The starting design was a 117-residue nanobody directed at a ChsH2 C-terminal OB-fold domain-containing protein from Pseudomonadota. All structures and binding effects described here were computed, not measured.

Target sequence: MQTAESRSPETQAAPSLAVLRCGACGKPTYPASAYGCQYCGAEPERGTVEQMPARGTLRNYVTVHAPLVRDMPPPFVVGEVDFAEGIREEVLLDVASEAELAPGMTVQGVIRADAPCGDRYPLRFVPASQEVQR

Starting nanobody: QVQLVESGGGLVQAGGSLRLSCAASGIIFSSFSMAWYRQDPGKQRALVARIFRSGSTNYDDSVKGRFTISRDNAKNTVHLQMNSLKPEDTAVYYCNARFFLGSAGYWGQGTQVTVSS

Residues are numbered sequentially along each chain, not by an antibody scheme. The nanobody's CDR3 lay against the target strand running from Arg88 to Leu92, where binder Leu101 paired backbone to backbone with Glu90 and binder Arg98 formed a salt bridge with Glu89. In CDR2, Phe52 rested on target Glu80 and Arg88 through Glu90, while Ser54 and Ser56 hydrogen-bonded to Glu80. Ile28 of CDR1 and Phe99 of CDR3 met target Leu68, and framework residues engaged the target loop from Tyr35 to Glu43.

## Candidate 1: Arg53His and Ser54Glu

Predicted binding by the Arg53His/Ser54Glu variant trailed far behind that of the starting design. Binder Arg53 had lain against target Glu90, and Ser54 had bonded to Glu80, but the variant yielded no reliable pose. Removing a positive charge and adding a negative one probably suited this acidic surface badly.

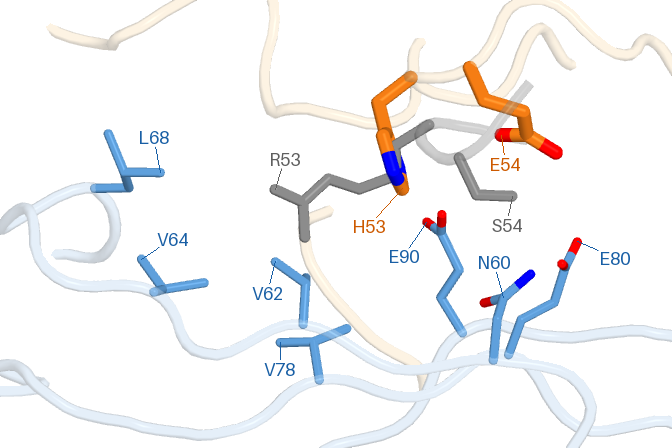
Arg53His and Ser54Glu near target Glu80 and Glu90, with old side chains gray, new ones orange and target residues blue. The close-ups each come from a single predicted structure, whose polar contacts are dashed; the text follows the consensus of the predictions, so the two can differ.

## Candidate 2: Ser56Asn

Relative to the working design, Ser56Asn made the nanobody a poorer predicted binder. Asparagine kept the hydrogen bond to target Glu80. Elsewhere, binder Arg53 gained contact with target Val78, and binder Phe100 lost contact with Glu90. The longer side chain may have nudged the loops.

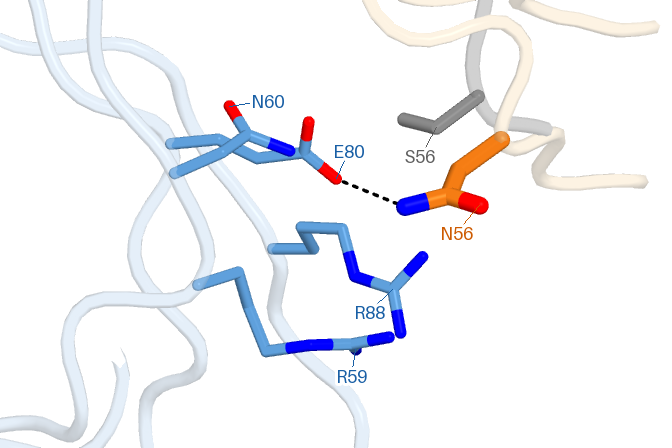
Ser56Asn beside target Glu80 and Arg88.

## Candidate 3: Leu101Arg

Leu101Arg seemed to leave predicted affinity intact. Like leucine, this CDR3 arginine lay against target Tyr30, Glu89 and Val91 and kept the backbone bond to Glu90. An added hydrogen bond to Tyr30 brought no evident benefit, and leucine stayed.

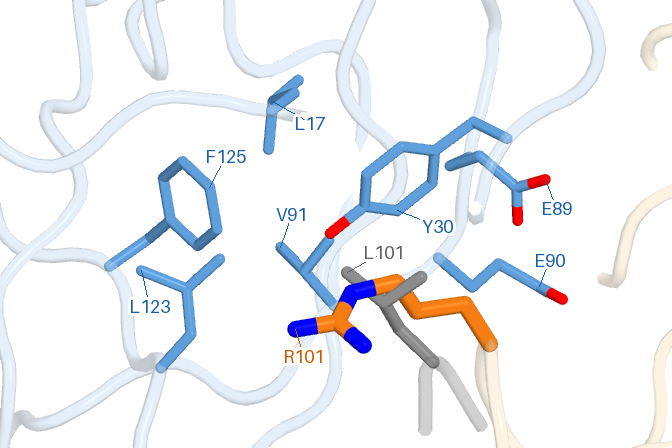
Leu101Arg among target Tyr30, Glu89 and Val91.

## Candidate 4: Phe52Arg and Ser54Val

With Phe52Arg and Ser54Val, recognition of the target was predicted to deteriorate sharply. No convincing complex emerged. The pair removed both the CDR2 ring covering target Glu80 and Arg88 and a hydroxyl bonded to Glu80, so either loss could have mattered.

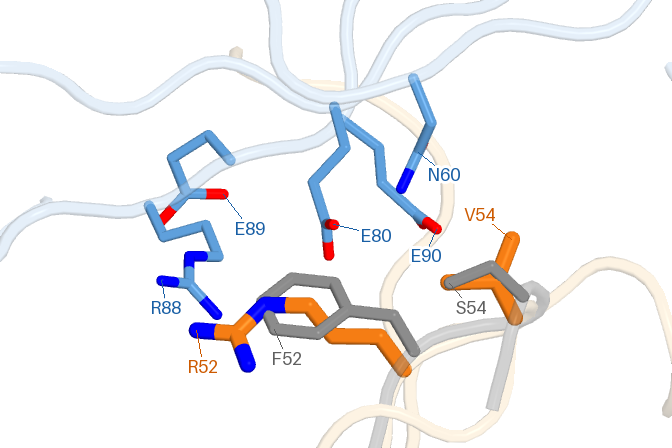
Phe52Arg and Ser54Val near target Glu80 and Arg88.

## Candidate 5: Ser56Leu

The Ser56Leu variant's modelled engagement with the target faded, and its pose was uncertain. Leucine cannot replace serine's hydrogen bond to target Glu80. Since asparagine had kept that bond and still fared worse, small size probably mattered alongside polarity.

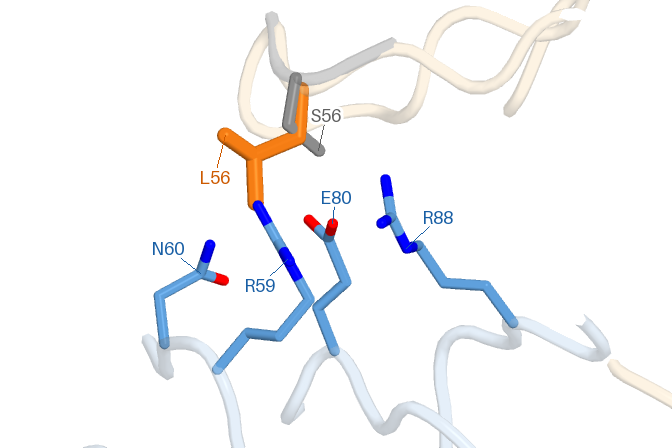
Ser56Leu laid onto the earlier pose, beside target Glu80 and Arg88.

## Candidate 6: Ser33His and Phe52Trp

Computed binding by the Ser33His/Phe52Trp variant fell far below that of the working design. Binder Ser33, in CDR1, had only grazed target Glu90, which Phe52 also touched. Enlarging both may have crowded that spot, though no dependable pose was available to show it.

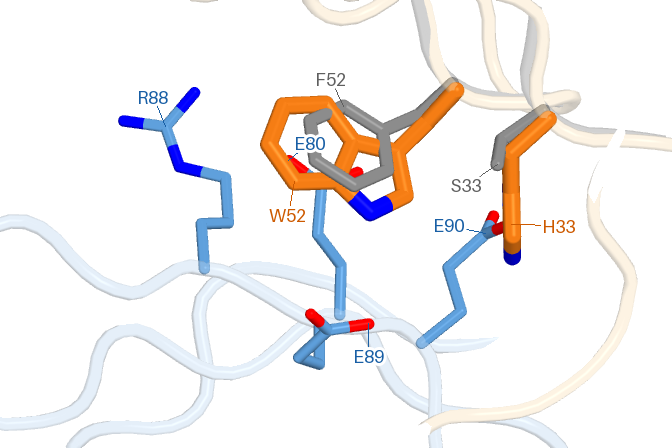
Ser33His and Phe52Trp laid onto the earlier pose, near target Glu80 and Glu90.

## Candidate 7: Phe52Arg and Thr57Tyr

Phe52Arg with Thr57Tyr made the nanobody a weaker binder in the prediction. Binder Arg52 bonded to the backbone of target Arg88 and touched Glu90, but no longer covered Glu80 or Glu89. Tyr57 lost threonine's backbone bond to Arg88 and found no stable partner. The pose shifted, and new contacts, including binder Asp61 with target Tyr39, apparently did not compensate.

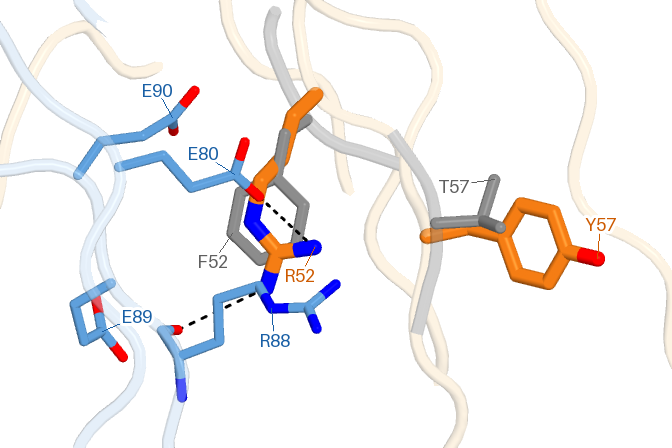
Phe52Arg and Thr57Tyr near target Arg88 and Glu90.

## Candidate 8: Leu101Phe

Leu101Phe appeared to leave modelled affinity about the same and was not adopted. The ring gave up leucine's contacts with target Tyr30, Glu89 and Val91, yet the backbone bond to Glu90 survived. This suggested that the position contributed mainly through its main chain.

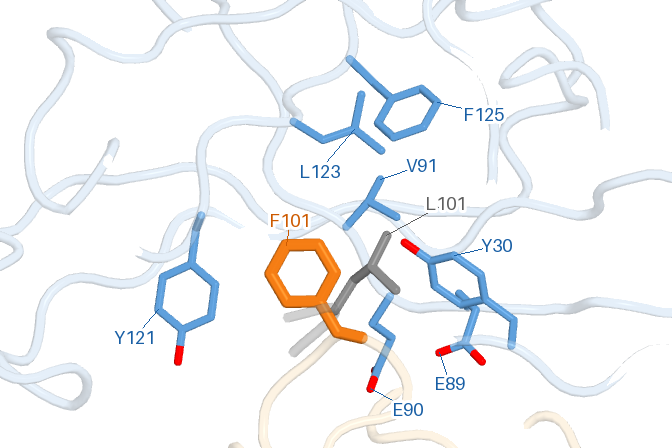
Leu101Phe near target Tyr30, Glu90 and Val91.

## Candidate 9: Phe52Asp and Ser54Tyr

Under Phe52Asp and Ser54Tyr, recognition was expected to worsen greatly. The nanobody could not be placed with confidence. Aspartate plausibly brought repulsion where the ring had met target Glu80, Glu89 and Glu90, while tyrosine was bulky for serine's place beside Glu80.

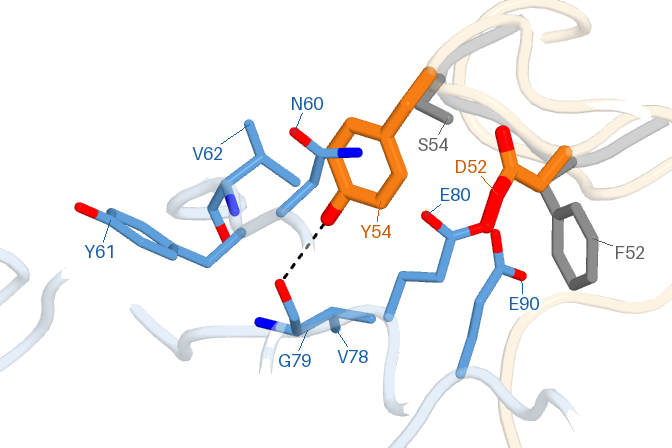
Phe52Asp and Ser54Tyr near target Glu80 and Glu90.

## Candidate 10: Leu101Lys

The Leu101Lys variant's predicted engagement remained steady. Lysine left target Val91, touched Pro31, formed a salt bridge with Glu89, and bonded to Gln38 and the backbone of Tyr30. Such polar gains can be offset by the cost of shedding water. The backbone bond to Glu90 again persisted, and leucine was retained.

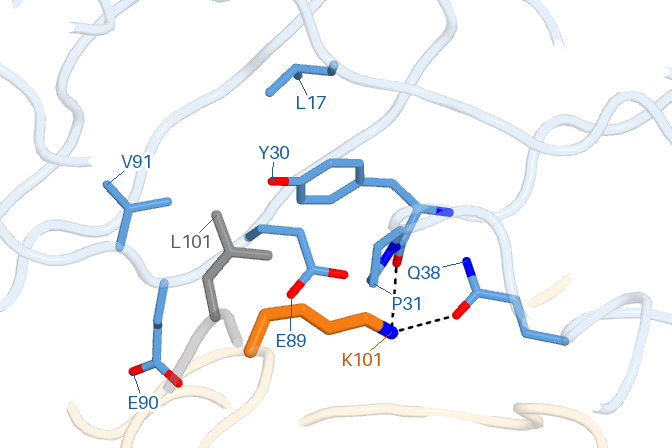
Leu101Lys among target Tyr30, Gln38 and Glu89.

## Candidate 11: Ser31Phe

Predicted binding by the Ser31Phe variant far surpassed that of the working design. This CDR1 serine had scarcely reached target Leu68, whereas phenylalanine settled against both Leu68 and Val64. Shielding these nonpolar side chains from water probably explained the gain. The variant became the working design.

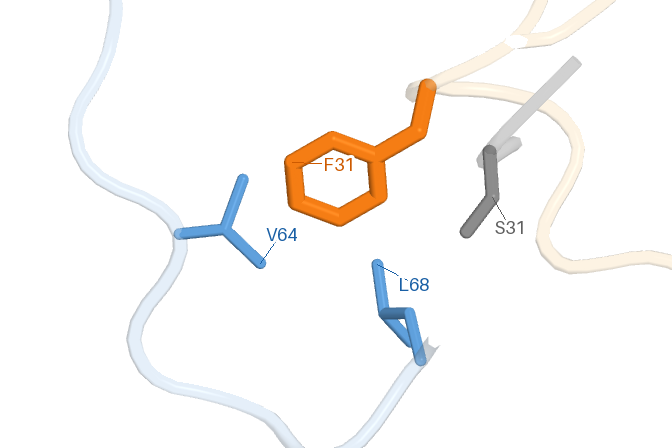
Ser31Phe beside target Val64 and Leu68.

## Candidate 12: Phe31Glu

Relative to the new working design, Phe31Glu made a much poorer predicted binder. Glutamate still touched target Leu68 but lost Val64, and it brought a charge to a hydrophobic patch. This supported the idea that the patch rewarded nonpolar coverage.

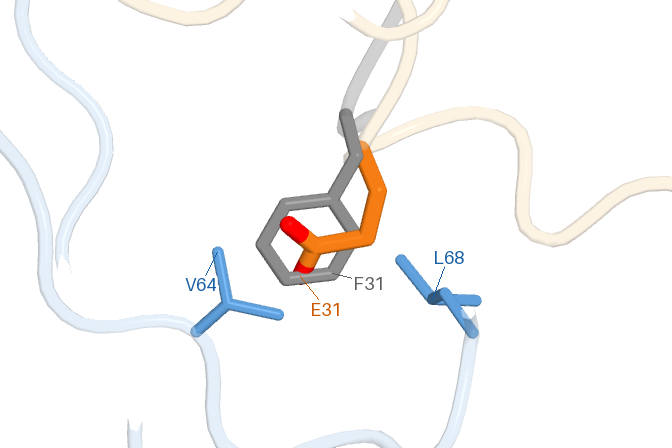
Phe31Glu beside target Val64 and Leu68.

## Candidate 13: Phe52Trp and Ser56Thr

Phe52Trp with Ser56Thr seemed to diminish computed affinity greatly. Tryptophan stayed on target Glu80 and Arg88 but exchanged Glu90 for Glu89. Threonine, despite its hydroxyl, lost the bond to Glu80 and merely brushed the surface. Even conservative enlargements apparently fitted poorly here, although their separate effects were unknown.

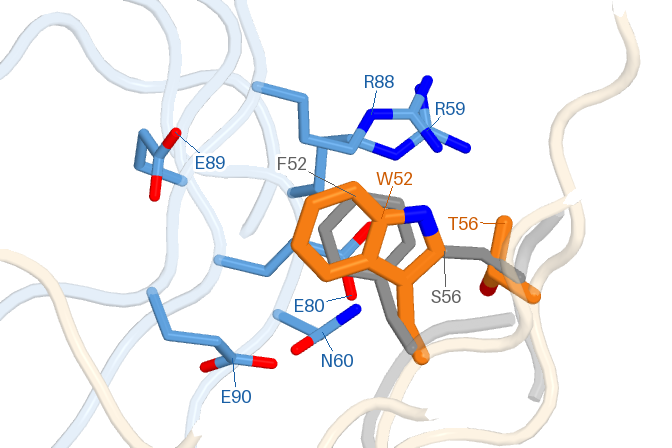
Phe52Trp and Ser56Thr near target Glu80, Arg88 and Glu89.

## Candidate 14: Phe52Asp

With Phe52Asp alone, recognition was predicted to deteriorate severely, and no credible pose remained. This isolated position 52: replacing the ring that lay on target Glu80, Arg88 and Glu90 was enough. Lost packing and repulsion between carboxylates were both plausible causes.

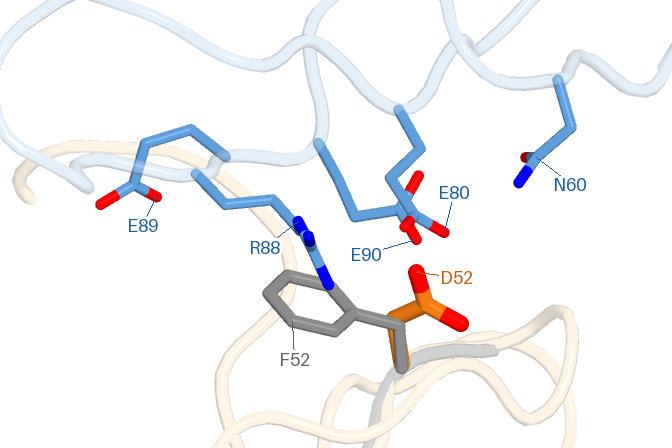
Phe52Asp laid onto the earlier pose, among target Glu80, Arg88 and Glu90.

## Candidate 15: Phe52Asp and Ser54Arg

The Phe52Asp/Ser54Arg variant's modelled engagement fell steeply, again without a settled pose. In the working design, Ser54 bonded to target Asn60 as well as Glu80. Arginine could in principle pair with Glu80, but it did not rescue Phe52Asp.

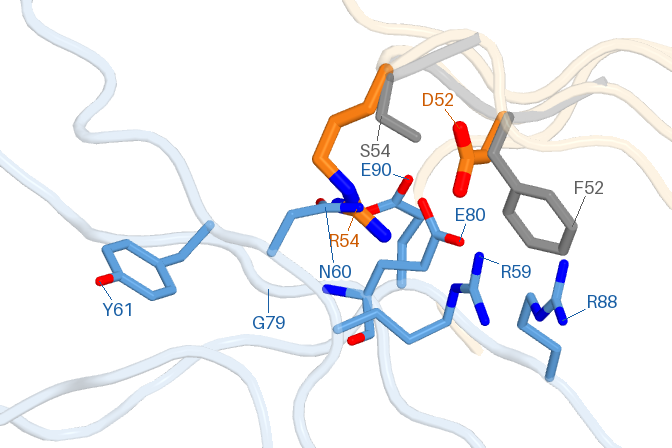
Phe52Asp and Ser54Arg laid onto the earlier pose, near target Asn60 and Glu80.

## Candidate 16: Phe52Asp and Phe100Ile

Computed binding by the Phe52Asp/Phe100Ile variant lagged far behind that of the working design. Binder Phe100 had rested on target Val69, Glu90, Leu92 and Tyr121, and the variant had no trustworthy pose. Because Phe52Asp alone did likewise, little could be learned about isoleucine.

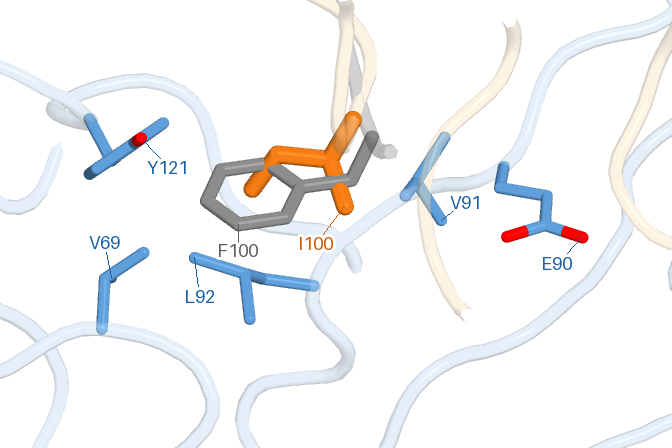
Phe100Ile near target Val69, Leu92 and Tyr121.

## Candidate 17: Arg53Gly and Asn58Ile

Arg53Gly with Asn58Ile made the nanobody a better predicted binder, and both edits were carried forward. Glycine surrendered the working design's salt bridge to target Glu90, hydrogen bond to Asn60 and contact with Val62. Binder Ser54 also lost its bond to Asn60, though it still touched that residue. At CDR2 position 58, isoleucine lay against target Arg88, which asparagine had only skimmed. Packing on arginine's hydrocarbon stem may have outweighed the losses, but neither edit was tested alone.

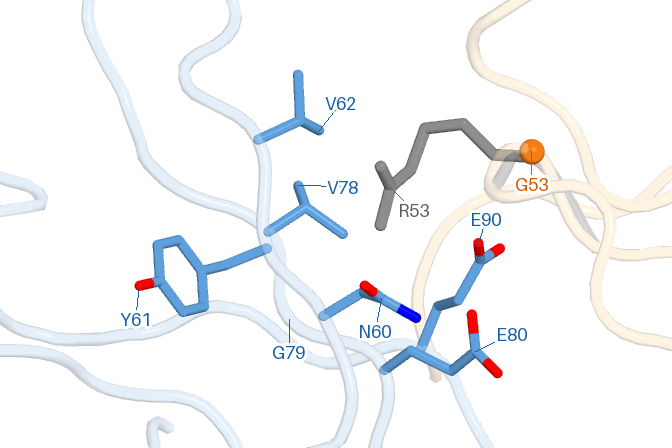
Arg53Gly near target Asn60, Val62 and Glu90.

## Candidate 18: Gly53Arg and Phe100Leu

Gly53Arg with Phe100Leu seemed to enhance predicted affinity further, and both were kept. The restored arginine regained target Asn60, Val62 and the Glu90 salt bridge, and binder Ser54 bonded to Asn60 again. Leucine kept phenylalanine's contacts in the working design with target Val78, Val91, Leu92 and Tyr121, while trading Val69 for Glu90. Binder Phe31 and Phe52 lost touch with Val62 and Glu90, respectively. The recovered polar bonds, leucine's fit, or both could have produced the gain.

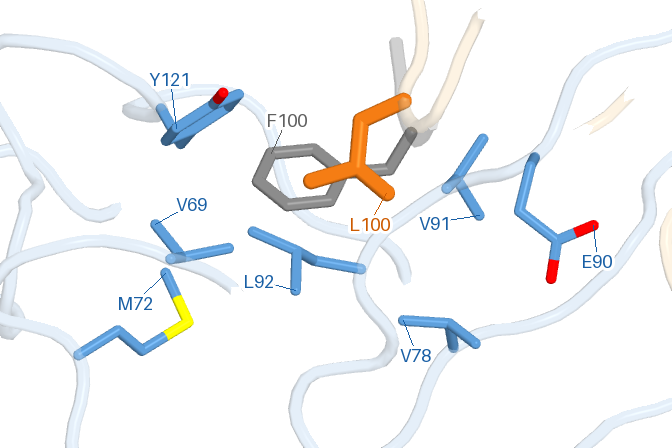
Phe100Leu among target Val78, Val91, Leu92 and Tyr121.

## The final design

Candidate 18 was the best overall, with a confidently modelled interface and far better predicted binding than the start. Its net edits were Ser31Phe, Asn58Ile and Phe100Leu.

Final nanobody: QVQLVESGGGLVQAGGSLRLSCAASGIIFSFFSMAWYRQDPGKQRALVARIFRSGSTIYDDSVKGRFTISRDNAKNTVHLQMNSLKPEDTAVYYCNARFLLGSAGYWGQGTQVTVSS

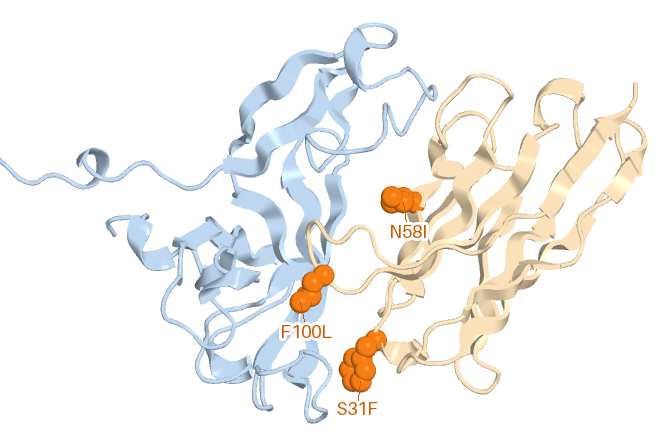
The final complex, with the target pale blue, the binder pale orange and side chains differing from the start as orange spheres.

The predictions favored hydrophobic side chains at three binder sites. The clearest was position 31, where phenylalanine covered target Val64 and Leu68 far more effectively than serine or glutamate. Isoleucine at 58 against target Arg88, and leucine at 100 against Val78, Val91, Leu92 and Tyr121, were supported only in paired edits.

Around target Glu80, the predictions favored keeping binder Phe52 and the small, hydrogen-bonding Ser54 and Ser56. Every variant altering one of them fared worse, though position 54 never changed alone. Binder Arg53 complemented target Asn60 and Glu90 but was not indispensable. Position 101 accepted aliphatic, aromatic and basic side chains, with its backbone always paired to Glu90. The edits to avoid, by these predictions, were acidic residues facing the target's glutamates or its Val64 and Leu68 patch, and added bulk beside Glu80.